The target is a dienelactone hydrolase domain-containing protein from the rosids, a member of the alpha/beta hydrolase family. The sequence used here may be one domain of it.

Target sequence: MIENYMNIADKVAATGYYVVVPDFFNGEPYDPENVKRPKDVWLKDHNPEKGIEVAKPVIEALKSKGVSAIGAAGFCWGAKTVTNLGKSKHIQVSVLLHPSYIIVDDIRGVEIPIAILGAENDRVAFPPKLAEQFRQALKAKPQIDSYVKIFPNVSHGWTVRYDPKDPKAVEAADKAHQIMIGWFHKHLK

The binder is a minibinder of 65 residues, built largely from strands.

Starting design: MSRFEAVSEGNLIFLIRRGPNFRVVFVIKADKESLSFVVPDEDGRRFLISYRRTDDGFEVEVEEL

Folding the sequences together gives this model.
């Protein structure tokens, strides 16, 4: 059991660790104060709406085999893809990890169980103030199960960009991964 | 280069895509003794993903077609 969690965590971290070109922005949100990255340039490099074009064929392949209990976890700007899938009910359960490009209206539209895991030191993509707005929006939807947690002393991307030789960083990432795995066990019945 | 990896944990199969710009992990419930299905990546490559129940849980295989 614990070894399986670590194996999943390692594969998730390696995926994020090795995605260089999009990942050099580290899920960078649009920053209107950054004059070198105006909105139109940033959106061309980081169009989060295109993720669903990659995700839908996977979901359709699974459904064609009769798989109807499908969940998804979205990391950084991948969270936009997962959120859109949850608004349209293409999937049955979701986890967002250090999400980027998600606004409160997105959360108001979610129709499935959702867990949202954010970082205390995330100042732009998912600051604690935005996380509280999401928590309030989800409280208005008691018909779906939700969970919002801000992890102390971590930064945006901590669940995939941790140094495996730093025991505290590994532990912090693992705590989020364990919550993610537990959420899927709870809701994919 | 995009590719799929798959691991099991309990009765769940985690489908992990490695590649640029796609940061979504798909998760399915393994409610059969075995299943095989084909998923595409964004480049049109096809991957056969299979799971089968064993004494210890599930064995998962990924093969590019």
């Amino acid at each position: 059991m614990i070894e399986n969690y670590m194996n999943i965590a390692d594969k998730v971290a390696a995926t994020g660790y090795y995605v260089v070109v999009p990942d050099f922005f580290n899920g960078e949100p649009y920053d209107p104060e950054n004059v070198k990255r105006p909105k139109d340039v940033w959106l061309k490099d980081h169009n989060p709406e295109k993720g669903i074009e990659v995700a839908k064929p996977v979901i359709e392949a699974l459904k064609s085999k009769g798989v109807s209990a499908i969940g998804a976890a979205g990391f950084c700007w991948g969270a936009k893809t997962v959120t859109n899938l949850g608004k349209s009910k293409h999937i049955q359960v979701s986890v967002l990890l250090h999400p980027s490009y998600i606004i409160v209206d997105d959360i108001r539209g979610v129709e499935i169980p959702i867990a949202i895991l954010g970082a205390e030191n995330d100042r732009v993509a998912f600051p604690p103030k935005l996380a509280e707005q999401f928590r309030q929006a989800l409280k208005a939807k008691p018909q779906i199960d939700s969970y919002v947690k801000i992890f102390p002393n971590v930064s945006h991307g901590w669940t995939v960009r941790y140094d495996p030789k730093d025991p505290k960083a590994v532990e912090a990432a693992d705590k989020a991964h364990q919550i993610m795995i537990g959420w899927f066990h709870k809701h994919l019945k | 280069m995009s590719r799929f990896e798959a691991v099991s944990e309990g009765n769940l199969i985690f489908l992990i895509r490695r590649g640029p710009n796609f940061r979504v992990v798909f998760v399915i419930k393994a409610d059969k003794e075995s299943l095989s299905f084909v998923v595409p990546d964004e480049d049109g490559r096809r991957f056969l993903i299979s799971y089968r129940r064993t004494d210890d849980g599930f064995e998962v295989e990924v093969e590019e077609l």

The binder lays its third strand alongside a target strand. Backbone hydrogen bonds link binder Arg23, Val25, Val27 and Lys29 to target Phe75, Ala73, Gly71 and Ala69, so the two strands run in opposite directions. Around this seam, binder side chains reach target helices. Phe26, Phe37 and Val39 meet the helix that runs from about Lys50 to Lys65, while Leu12, Phe14 and Val27 meet the one carrying Phe184. On the first strand, Glu5 forms a salt bridge with target Lys11.

Nothing here was measured: the structures are computer models, and every statement about binding is a prediction drawn from scoring those modelled interfaces. Each candidate below is compared with the parent, meaning the best design so far.

## Candidate 1: glutamate 5 to tyrosine

Q: Glu5 sits on the binder's first strand, where its negative charge pairs with target Lys11. What happens when glutamate 5 to tyrosine replaces that charge with a large aromatic ring?

A: The candidate is expected to be a much weaker binder, so the starting design remains the parent. Tyr5 finds no lasting contact on the target, and the binder shifts in its modelled position. Binder Val7 also loses Lys11, Glu9 loses Ile8 and Leu12 loses Leu188. A likely contributor is the lost charge pairing, since tyrosine is neutral and cannot replace it.

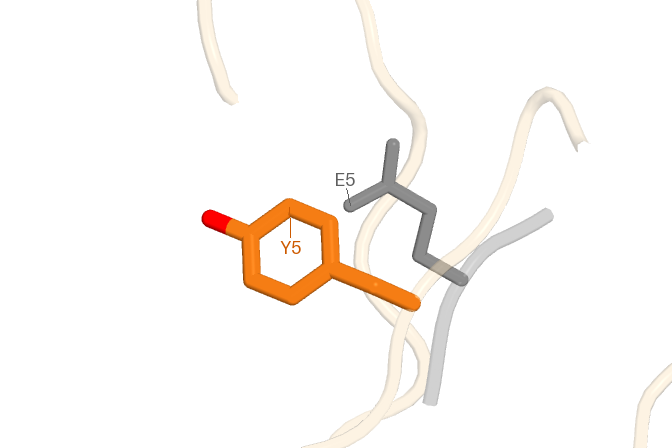
Glutamate 5 to tyrosine, with the old side chain in gray and the new one in orange, the old binder laid onto the new pose; no target residue (these would be blue) is close enough to be drawn. The close-ups each come from a single predicted structure, whose polar contacts are dashed; a bond that most other predictions lack is treated as absent in the text.

## Candidate 2: leucine 12 to valine

Q: Leu12, on the second strand, touches target Phe184, His185 and Leu188. Can the smaller valine do the same job after leucine 12 to valine?

A: A much weaker binder is the expectation, and the parent is unchanged. The model does not settle on a trustworthy placement, so there are no new contacts to read. Valine is just as greasy but shorter, and it may fill the space beside Phe184 and Leu188 less well.

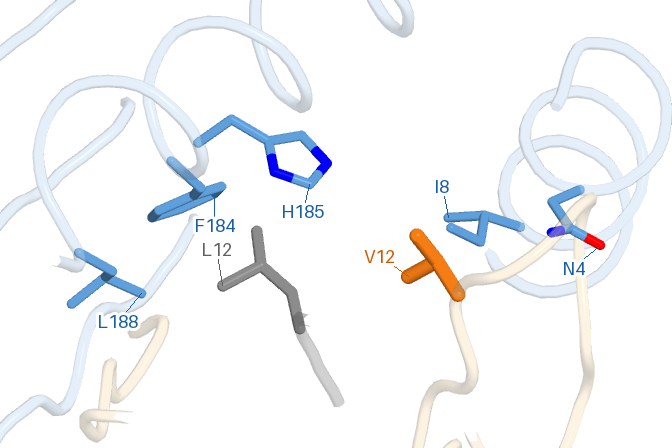
Leucine 12 to valine, the variant laid onto the earlier design's pose, near target Phe184, His185 and Leu188.

## Candidate 3: valine 27 to leucine

Q: Val27 is in the middle of the strand pairing. Its backbone bonds to target Gly71, and its side chain touches Gly71, Phe184 and Leu188. Is there room for more bulk with valine 27 to leucine?

A: This substitution is expected to give a much weaker binder, and the parent stays. The backbone bond to Gly71 survives, as does contact with Phe184, but Leu188 is lost. The binder also shifts: Glu5 gives up its salt bridge with Lys11, and Val7 leaves both Ile8 and Lys11, while Leu35 gains Lys65. The larger side chain probably fits poorly in this tight spot.

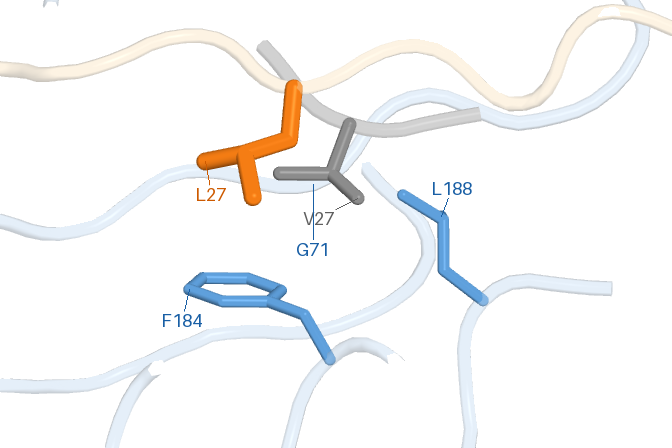
Valine 27 to leucine, beside target Gly71, Phe184 and Leu188.

## Candidate 4: phenylalanine 22 to valine

Q: Phe22 lies in the loop leading into the third strand and rests on target Val54 and Ala55. Does phenylalanine 22 to valine keep enough of that surface?

A: The prediction is a much weaker binder, with the parent retained. No reliable placement emerges, so the contacts of Val22 are unknown. Losing the broad aromatic ring probably leaves less to cover Val54 and Ala55.

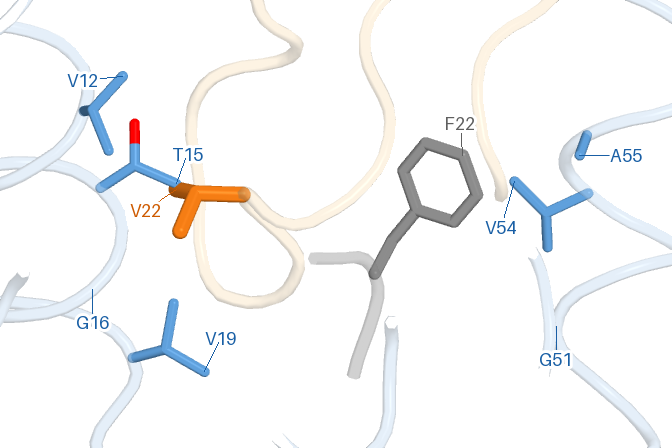
Phenylalanine 22 to valine, the variant laid onto the earlier design's pose, near target Val54 and Ala55.

## Candidate 5: phenylalanine 26 to leucine

Q: On the third strand, Phe26 touches target Ala55, Val58 and Ile59, a wholly greasy patch. Will another greasy residue serve, as in phenylalanine 26 to leucine?

A: Here too the candidate is expected to be a much weaker binder, and it is set aside. The model again offers no dependable pose. Since leucine is also hydrophobic, the likelier problem is its smaller size and missing ring.

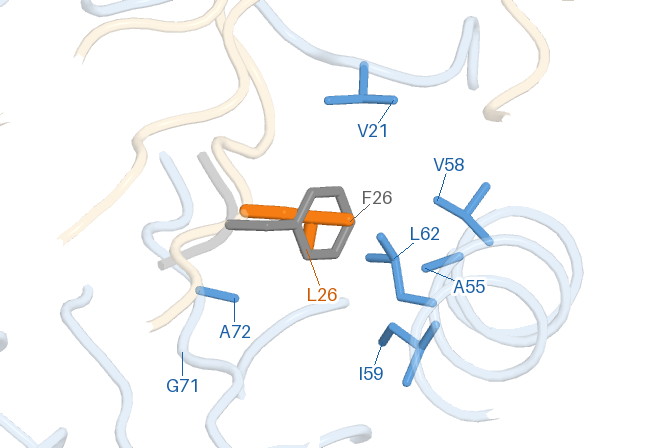
Phenylalanine 26 to leucine, near target Ala55, Val58 and Ile59.

## Candidate 6: valine 39 to alanine

Q: Val39, on the fourth strand, touches target Val58. How much does that side chain matter once valine 39 to alanine trims it?

A: Very little, by this prediction: the candidate is expected to bind about as well as the parent, which keeps its place. Ala39 still touches Val58. The binder shifts, losing the salt bridge from Glu5 to Lys11 and gaining a hydrogen bond from the Lys29 side chain to the backbone of Leu188. These gains and losses may roughly cancel.

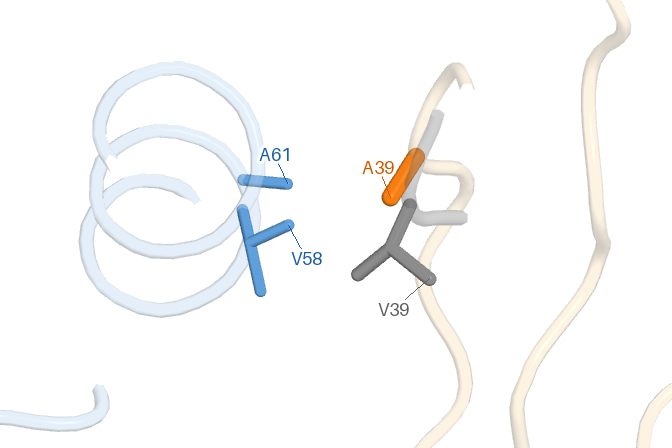
Valine 39 to alanine, near target Val58 and Ala61.

## Candidate 7: lysine 29 to arginine

Q: Lys29 closes the strand pairing with a backbone bond to target Ala69, and its side chain lies against Lys189. Does lysine 29 to arginine, which keeps the positive charge, change anything?

A: Yes, and sharply: a much weaker binder is expected, so the parent is kept. The modelled complex has no pose worth trusting. Charge is conserved, so the bulkier head of arginine may be at fault, though no contacts are available to confirm it.

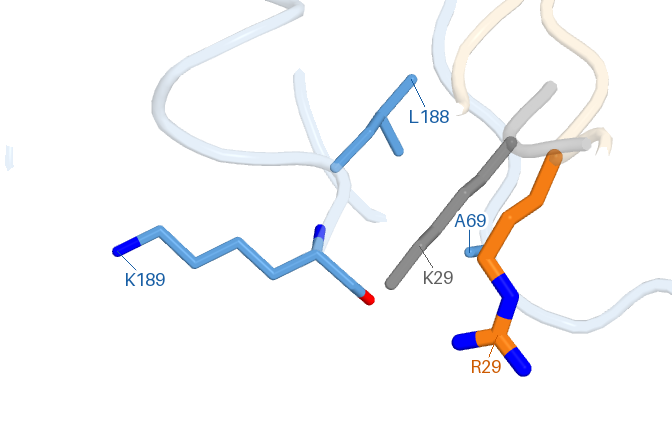
Lysine 29 to arginine, the variant laid onto the earlier design's pose, near target Ala69, Leu188 and Lys189.

## Candidate 8: glutamate 42 to aspartate

Q: Glu42 sits in a loop after the fourth strand and touches target Val54. What does glutamate 42 to aspartate do, with the same charge on a shorter side chain?

A: This one is expected to be a stronger binder and becomes the new parent. Asp42 forms a salt bridge with target Lys50, and binder Asn21 now touches Lys50 as well. Lys29 gains a side-chain hydrogen bond to the backbone of Leu188. Some contacts disappear, including Leu12 with Leu188 and Phe14 with Ile181. The new pairing of opposite charges is a plausible reason for the gain.

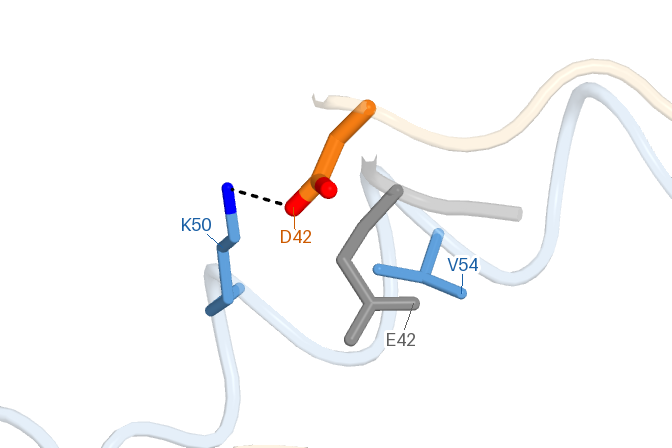
Glutamate 42 to aspartate, near target Lys50 and Val54.

## Candidate 9: valine 24 to tyrosine

Q: In the parent, which now carries Asp42, Val24 on the third strand touches target Gly78, Thr81 and Val82. Can valine 24 to tyrosine make more of this area?

A: It is expected to be a weaker binder, and the Asp42 parent stands. Tyr24 keeps only Thr81. Elsewhere, Asp42 loses its salt bridge with Lys50 and Phe22 loses Ala55, while Ile16 gains Lys11. The larger, more polar side chain probably fits less well than compact valine.

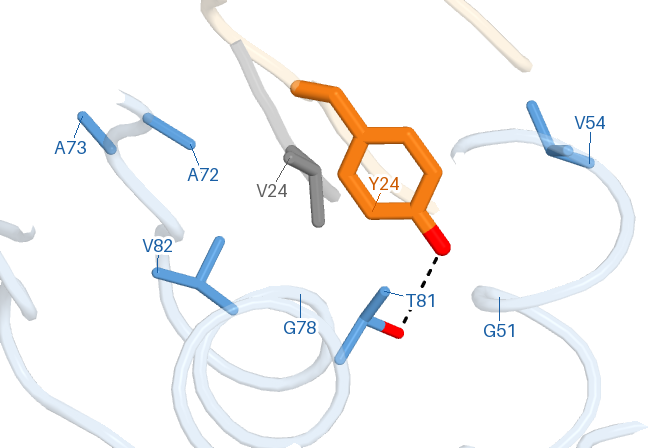
Valine 24 to tyrosine, near target Gly78, Thr81 and Val82.

## Candidate 10: phenylalanine 37 to valine

Q: Phe37, on the fourth strand, touches target Leu62 and Lys65. What follows when phenylalanine 37 to valine removes the ring?

A: The smaller side chain is expected to make a stronger binder, so the parent now carries both Asp42 and Val37. Val37 keeps Leu62 and Lys65 and adds Ala61. A compact greasy residue may simply suit this stretch of helix better than a bulky ring.

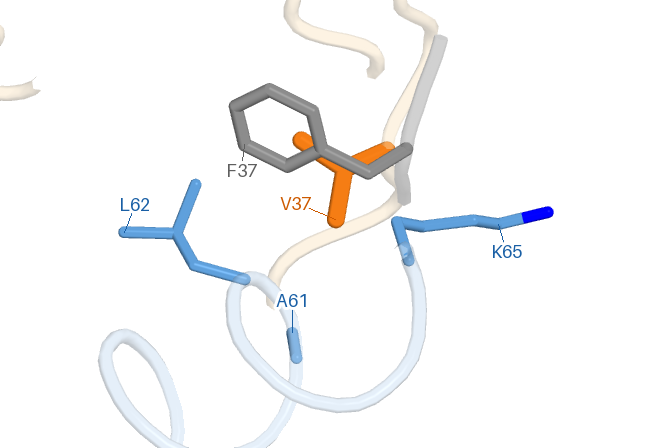
Phenylalanine 37 to valine, near target Ala61, Leu62 and Lys65.

## Candidate 11: arginine 23 to isoleucine

Q: Arg23, in the loop before the third strand, touches target Phe25, Phe75 and Trp77, and its backbone bonds to Phe75. It also lies near target Arg161, a like charge. Does arginine 23 to isoleucine help by removing that clash of charges?

A: Apparently not: the candidate is expected to be a weaker binder than the parent, which is retained. Ile23 keeps the backbone bond and Phe75 but loses Phe25 and Trp77. Binder Asn21 and Phe22 pick up Trp77, and Phe22 drops Ala55. Arginine's longer reach across the aromatic residues probably outweighs the nearby like charge.

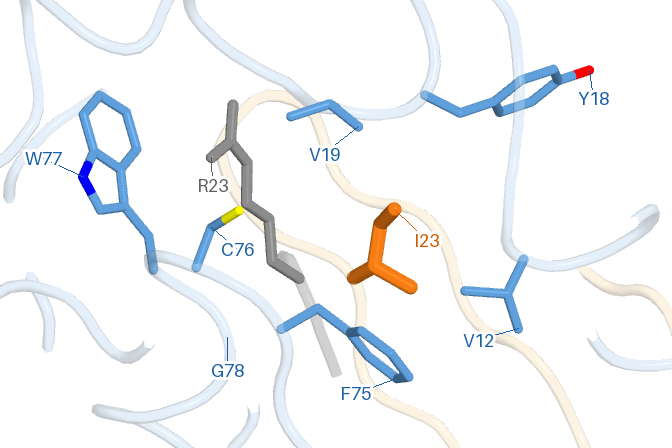
Arginine 23 to isoleucine, near target Phe75, Cys76 and Trp77.

## Candidate 12: arginine 18 to tryptophan

Q: Arg18, in the loop after the second strand, touches target Phe24. Would arginine 18 to tryptophan, a large aromatic, hold on better?

A: A weaker binder is predicted, and the parent carries on unchanged. Trp18 leaves Phe24 and instead touches Val12, Thr15 and Phe75. That is more contact, not less, so the contacts alone do not explain the result.

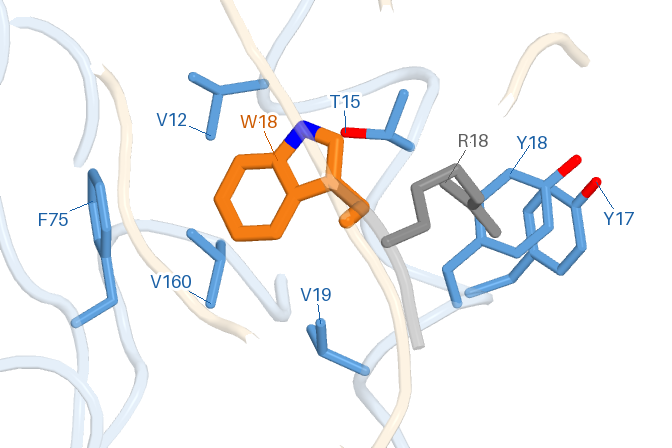
Arginine 18 to tryptophan, near target Val12, Thr15 and Phe75.

## Candidate 13: arginine 17 to valine

Q: Arg17, at the end of the second strand, touches target Val54. Is a small greasy partner better there, as in arginine 17 to valine?

A: The model expects a weaker binder, and the parent holds. Val17 has only a faint contact with Val54. Phe22 loses Ala55, Arg23 loses Trp77 and Asp42 loses Val54, although Glu9 gains a hydrogen bond to His185. Valine is probably too short to replace arginine's reach.

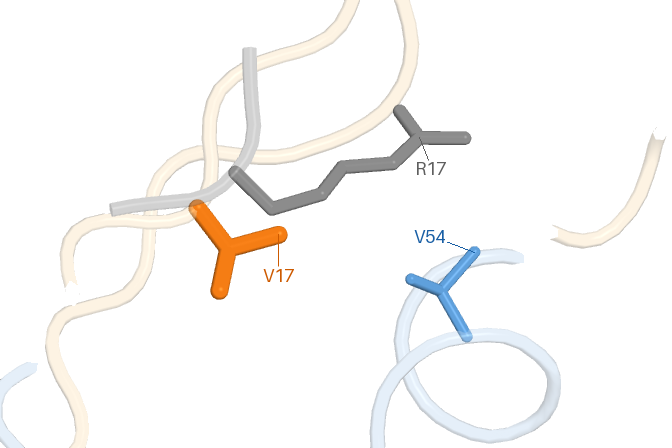
Arginine 17 to valine, near target Val54.

## Candidate 14: valine 24 to tryptophan

Q: Position 24 comes up again, with Val24 touching target Gly78, Thr81 and Val82. What does valine 24 to tryptophan do with an even larger ring system?

A: It is expected to bind about as well as the parent, with no case for replacing it. Trp24 touches Gly51, Val54, Ala55, Gly78 and Thr81, and its side chain bonds to the backbone of Gly78. However, the binder shifts, and both Arg17 and Phe22 lose Val54. The new contacts may do little more than pay for those losses.

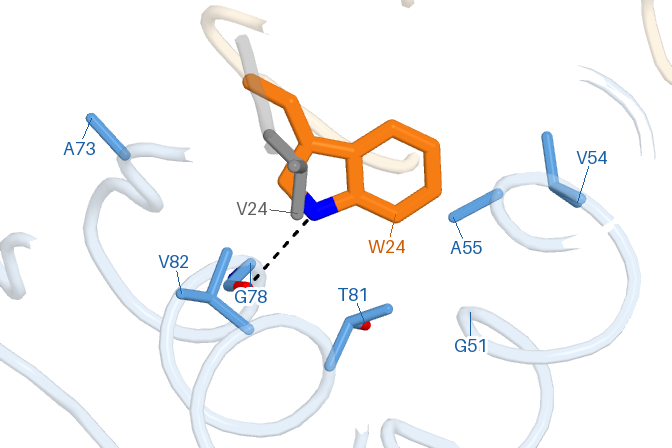
Valine 24 to tryptophan, near target Gly51, Val54, Ala55, Gly78 and Thr81.

## Candidate 15: glutamate 9 to valine

Q: Glu9, on the first strand, touches target Ile181 in the parent. Since that neighbor is greasy, does glutamate 9 to valine suit it better?

A: On the contrary, the candidate is expected to be a much weaker binder, and the parent is kept. Val9 swaps Ile181 for Tyr5 and Ile8. The binder shifts, Phe22 loses Ala55, Arg23 loses Trp77, and Lys29 loses its hydrogen bond to Leu188. The new local contacts look reasonable, so they do not account for the drop.

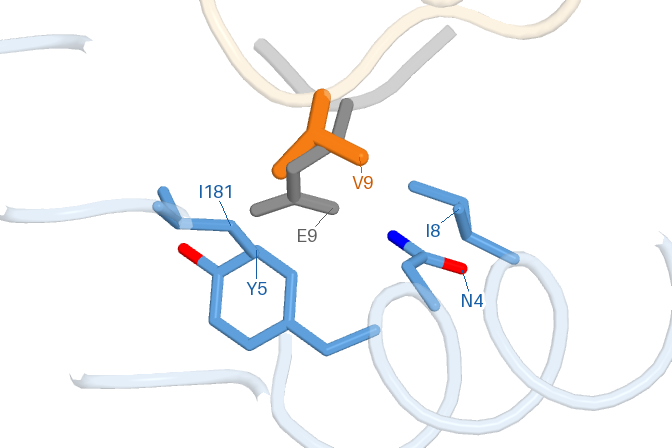
Glutamate 9 to valine, near target Tyr5, Ile8 and Ile181.

## The final design

The best design carries two substitutions, glutamate 42 to aspartate and phenylalanine 37 to valine, and is expected to be a much stronger binder than the starting design.

Final design: MSRFEAVSEGNLIFLIRRGPNFRVVFVIKADKESLSVVVPDDDGRRFLISYRRTDDGFEVEVEEL

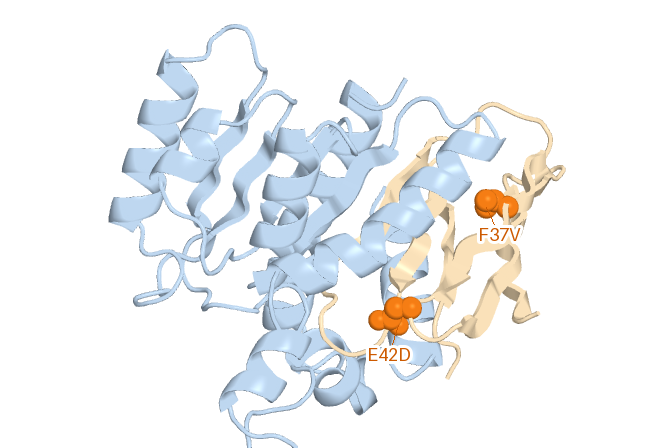
The whole final complex, with the target in pale blue, the binder in pale orange and the side chains that differ from the start as orange spheres.

## What this target wants from a binder

The predictions favor a strand laid along target residues 69 to 75, with side chains of closely matched size on either side. Phe22 and Phe26 should stay aromatic where they cover Val54, Ala55, Val58 and Ile59, as the smaller greasy residues tried there are predicted to be much worse. Leucine suits position 12 and valine suits position 27, near Phe184. At position 37, compact valine is favored over phenylalanine, while position 39 tolerates alanine.

Charge needs care. Aspartate is favored at 42, perhaps through Lys50, although the final model shows it touching Val54 instead. Glutamate is favored at 5 and 9, but the salt bridge from Glu5 to Lys11 cannot be the whole story, since the alanine 39 candidate loses it at little predicted cost. Arginine is preferred at 17, 18 and 23, and lysine at 29.

What to avoid is trading these long charged side chains for greasy ones, or adding bulk at 27. At position 24, tyrosine is predicted to hurt while tryptophan roughly breaks even, so valine remains the simple choice.